Mutating a minibinder against thiamine kinase

The target was thiamine kinase.

Target sequence: MTYKTDPVLRRLIAQHHPAASAAGSFLPQAGLTGLTLKVSLAGQHWLARREAPSVVPFVNRRREQRILQRLAPAGLGPRVYGYTAPWLLLEWLDGETLSAAALTARLPELVALIGQLHHQPLSGYRLHLLPLLETYWQLCRQRSVGWLRALRTLRRQGEPRPLRLAPLHMDIHAGNVVDNQHRLQLIDWEYAADGDIALELMALCLSNALTDAQCTAVVHQYARDNQLAVEALRRQMTRWRPWLRVLIASWYQLRAEQSGDMTMISYAAEAWRRVDLRD

Starting binder sequence: GKERNPFADLLIQFLEEWEDEKGDAMGPDAERLAEKLLKALRDFADDPDASDDEIEEAMREIMDEALDDNPESDGLRELRDQMLELFDLSKEFR

All structures and binding effects described here were predicted by computer, not measured.

The first mutation, L10M in the binder's helix 1, likely left complex formation unaffected. Methionine kept leucine's contacts with target W137, S144 and V145 and also reached L148. Elsewhere, binder F93 gained a backbone hydrogen bond to target Q138, while binder Q13 let go of S144 and V145. These changes may have cancelled out, and the starting design remained the current lead.

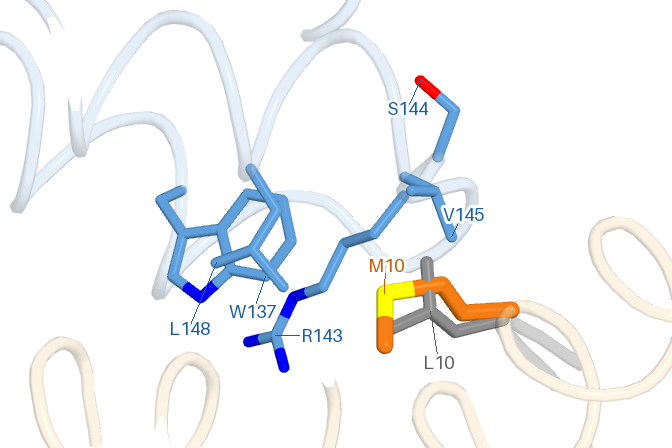
L10M near target W137, S144, V145 and L148, with the old side chain in gray, the new one in orange and target residues in blue. Only one of the repeated predictions is pictured each time, with dashes for its possible hydrogen bonds; the text goes by what most predictions agree on, which may be fewer bonds.

For the L86V/L89D mutant, we'd expect weaker binding than the current lead's. In binder helix 4, position 86 only grazed the target before and after. D89 still lay against target L148 and R152 and added a salt bridge to R152. Putting a charge beside greasy L148 may have cost more than the bridge returned, though the smaller valine could also have contributed.

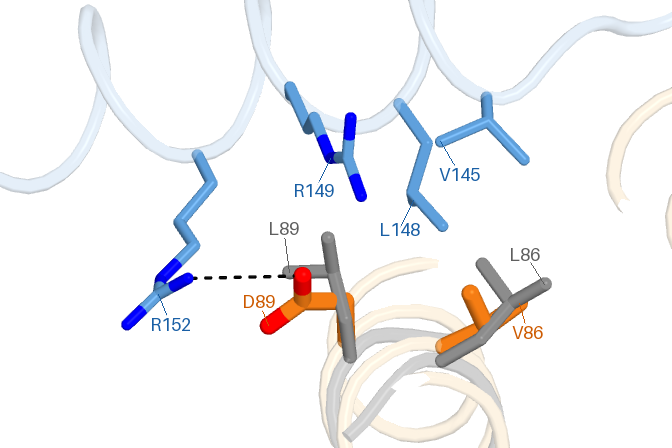
L86V and L89D beside target V145, L148, R149 and R152.

The E3N/F93K mutant seemed, in the prediction, to bind far less strongly than the current lead. It could not be placed reliably on the target. Binder E3, in a loop, had only brushed target R141, whereas F93 in helix 4 had nestled among target E134, W137, L148, L151, R152 and R155. Trading that ring for a positive charge near arginines was the likelier problem, though neither mutation was tested alone.

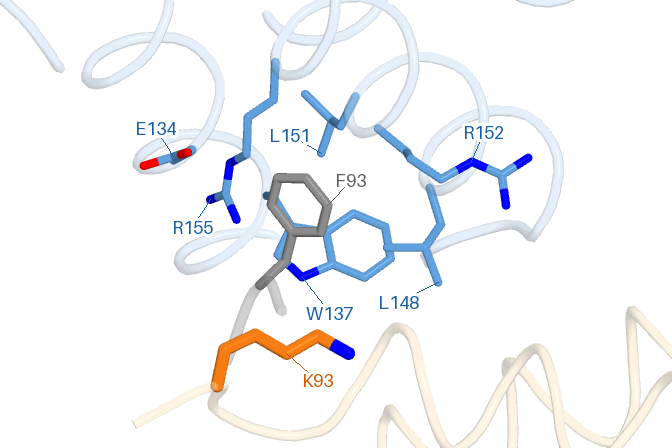
F93K laid onto the earlier design's pose, among target E134, W137, L148, L151, R152 and R155.

P6V likely favored complex formation. The proline in binder helix 1 had rested against target R141, and valine kept that contact while also reaching R143. Its branched, nonpolar side chain may have suited the hydrocarbon stems of these arginines. This mutant became the current lead.

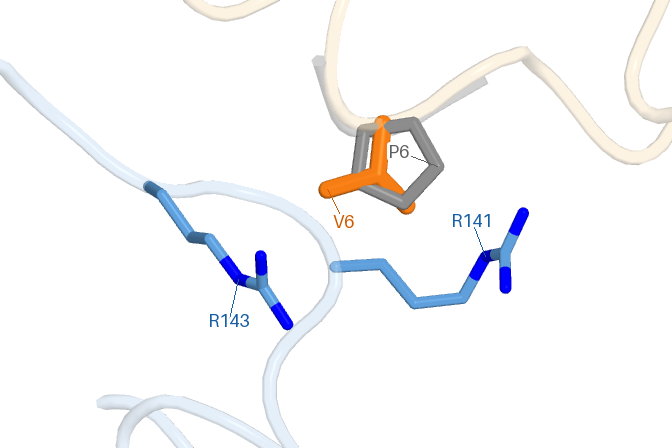
P6V beside target R141 and R143.

With L10V and S90F together, expected binding was far weaker than the current lead's. No dependable bound structure emerged. Binder L10 had touched target W137, R143, S144 and V145, while S90 had skimmed target L148. Valine may have been too short for its patch, or phenylalanine too bulky for the space around position 90.

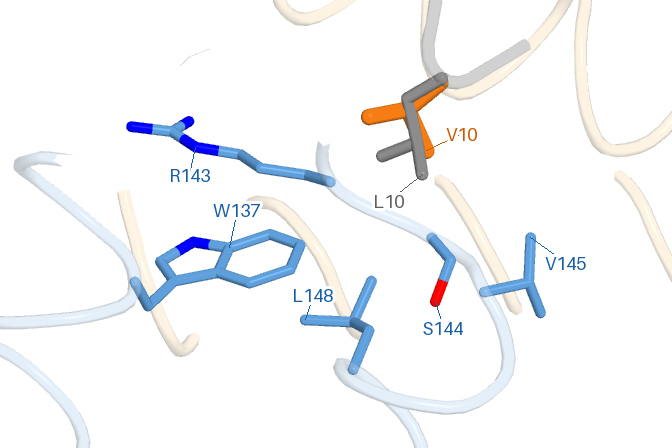
L10V with target W137, R143, S144, V145 and L148.

The modelled F93W mutant appeared to bind much less strongly than the current lead. Tryptophan occupied the same pocket and added a backbone hydrogen bond to target Q138, as did binder R94. However, it lost contact with target R152, and binder L10 came away from target W137. The larger ring may have disturbed the fit of both helices.

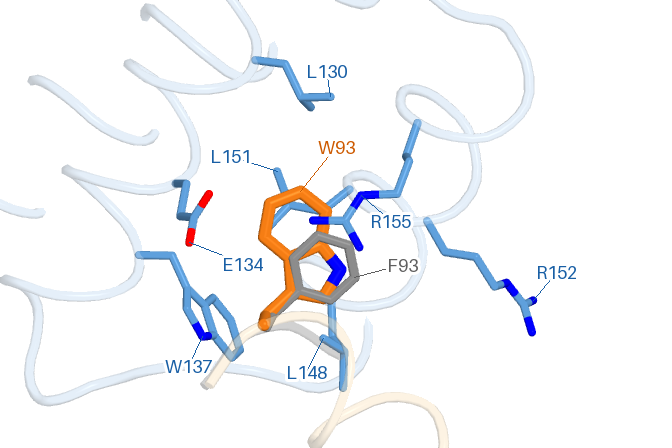
F93W among target E134, W137, L148, L151, R152 and R155.

E85K with S90E probably made little difference to complex formation. Lysine at binder position 85, in helix 4, gave up the salt bridge to target R152 and found no lasting partner, while E90 stayed at the fringe of target L148. That bridge looked dispensable, and the current lead was unchanged.

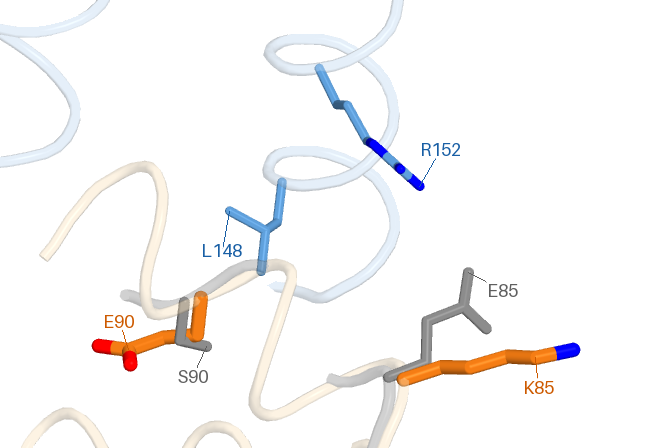
E85K and S90E near target L148 and R152.

For the L10M/L86I mutant, we'd expect stronger binding than the current lead's. Both positions kept their target partners: W137, R143, S144 and V145 for M10, and V145 for I86. Binder E85 gained a salt bridge to target R149 and binder F93 a backbone hydrogen bond to target Q138, while binder Q13 lost target S144. The reshaped hydrophobic side chains may have settled better around V145. L10M alone had been neutral, but that was before P6V, so L86I could not take sole credit. Both mutations joined the current lead.

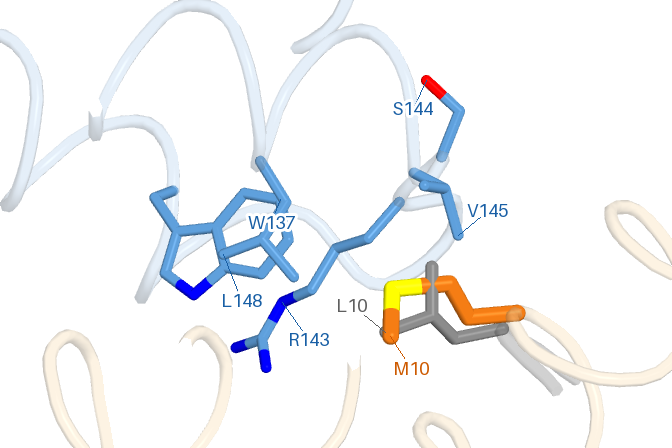
L10M with target W137, R143, S144, V145 and L148.

M10W seemed to leave predicted binding far weaker than the current lead's. Methionine had fitted against target W137, R143, S144 and V145, but the tryptophan mutant had no trustworthy placement. A rigid double ring was perhaps too large for a site that accepted leucine and methionine.

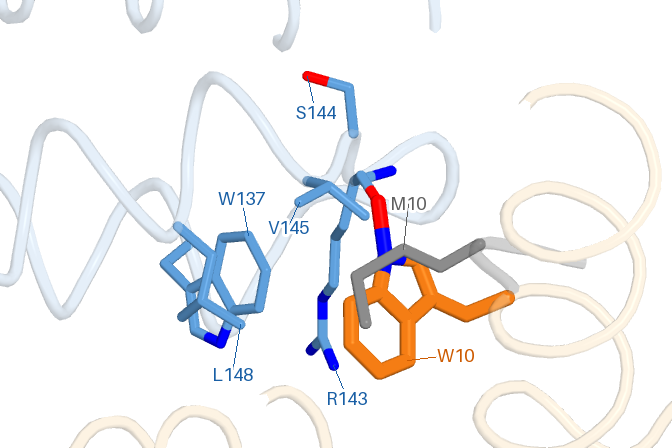
M10W with target W137, R143, S144, V145 and L148.

E85D likely had little effect on complex formation. The shorter acid kept the salt bridge to target R152 but lost the one to R149, and binder E3 stopped leaning on target R141. Neither loss appeared to matter much, and the current lead kept E85.

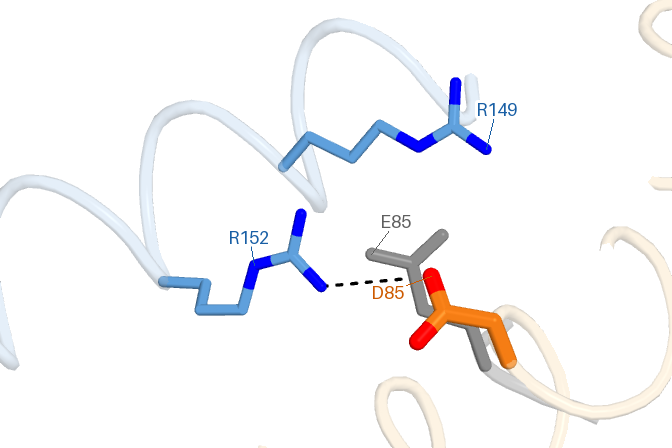
E85D beside target R149 and R152.

For the E85N/E92D mutant, binding was expected to be weaker than the current lead's. Neutral N85 lost the salt bridges to target R149 and R152. Farther along helix 4, D92 kept a backbone hydrogen bond to target R155, but its salt bridge moved from R155 to R152. Less negative charge facing these arginines, or the lost pairing with R155, could explain the decline. A new backbone hydrogen bond from binder R94 to target Q138 did not make up for it.

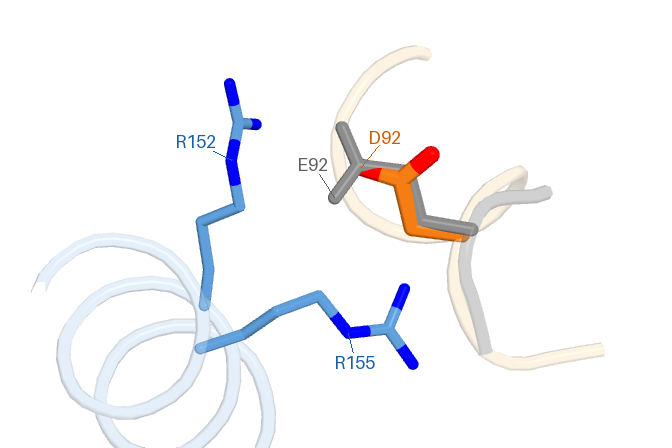
E92D beside target R152 and R155.

The E85A mutant appeared, by calculation, to bind about as strongly as the current lead. Alanine dropped the bridges to target R149 and R152 and made no stable contact in their place. This tolerance cast suspicion on E92D in the previous pair, although asparagine might have carried its own cost. The current lead stood.

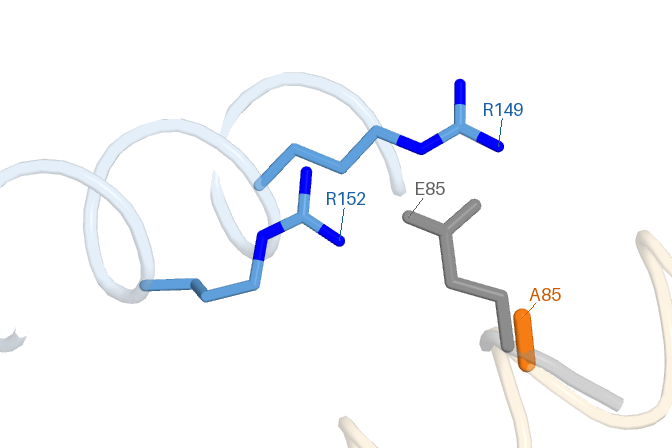
E85A near target R149 and R152.

R4W probably left complex formation much as it was. This binder loop position kept its backbone hydrogen bond to target R141, and tryptophan added packing against that residue and a hydrogen bond to its backbone. Meanwhile, binder E3 lost its packing and salt bridge with R141. One grip seemed to replace another, and the mutation was not kept.

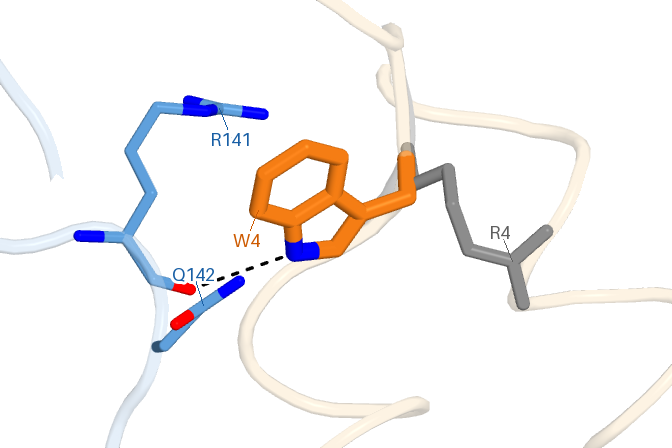
R4W beside target R141 and Q142.

With F14Y and S90N, we'd expect binding to be stronger than the current lead's. In binder helix 1, Y14 sat against target V145 as phenylalanine had. N90 lightly touched target W137 as well as L148, which serine had already skimmed. Such small contact changes did not explain the gain or show which mutation mattered. Both were carried into the current lead.

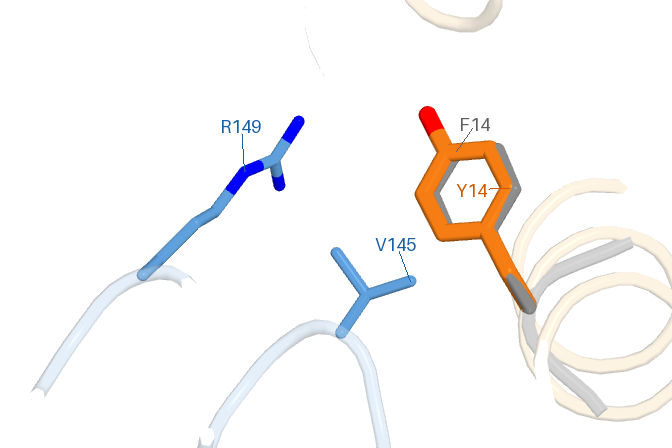
F14Y near target V145 and R149.

The R77Q mutant seemed to match the current lead in predicted binding. Neither arginine nor glutamine at this spot in binder helix 4 made lasting contact with the target, which probably explained the indifference. R77 stayed.

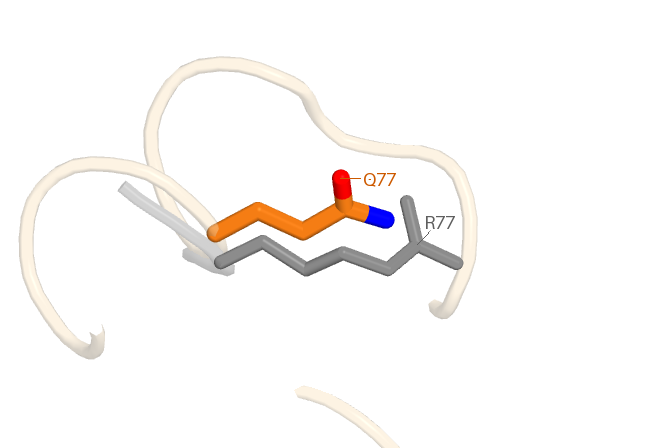
R77Q, with no target residue close enough to be drawn.

L76A likely left complex formation unaffected. This helix 4 position also lay away from the target, so trimming the side chain removed no steady interface contact. The current lead kept L76.

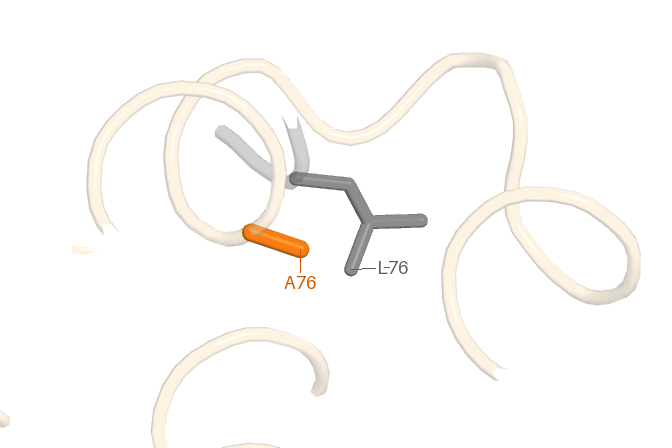
L76A, with no target residue near enough to appear.

The best design overall carried P6V, L10M, F14Y, L86I and S90N. It was predicted to bind far better than the starting design, with a confidently modelled interface.

Final binder sequence: GKERNVFADMLIQYLEEWEDEKGDAMGPDAERLAEKLLKALRDFADDPDASDDEIEEAMREIMDEALDDNPESDGLRELRDQMLEIFDLNKEFR

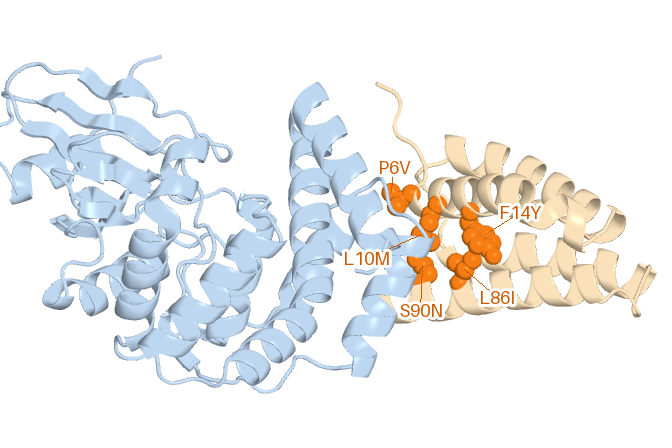
The whole final complex, with the target in pale blue, the binder in pale orange and side chains that differ from the start as orange spheres.

Against this target, the predictions favored closely sized hydrophobic side chains on binder helices 1 and 4. Phenylalanine at 93 suited the pocket lined by target W137, L148 and L151, with binder L89 alongside covering L148 and R152. Methionine or leucine at 10 fitted the patch around target W137 and V145, and valine at 6 spanned target R141 and R143. Binder Y14 and I86 both met target V145, though each arrived as half of a pair. Among the binder's acids, E92 facing target R155 looked worth keeping, while E85 was replaceable despite its salt bridges.

The predictions strongly disfavored tryptophan at binder position 10 or 93. On the less direct evidence of double mutants, they also argued against lysine at 93, aspartate at 89 or 92, and a short valine at 10 combined with a bulky ring at 90.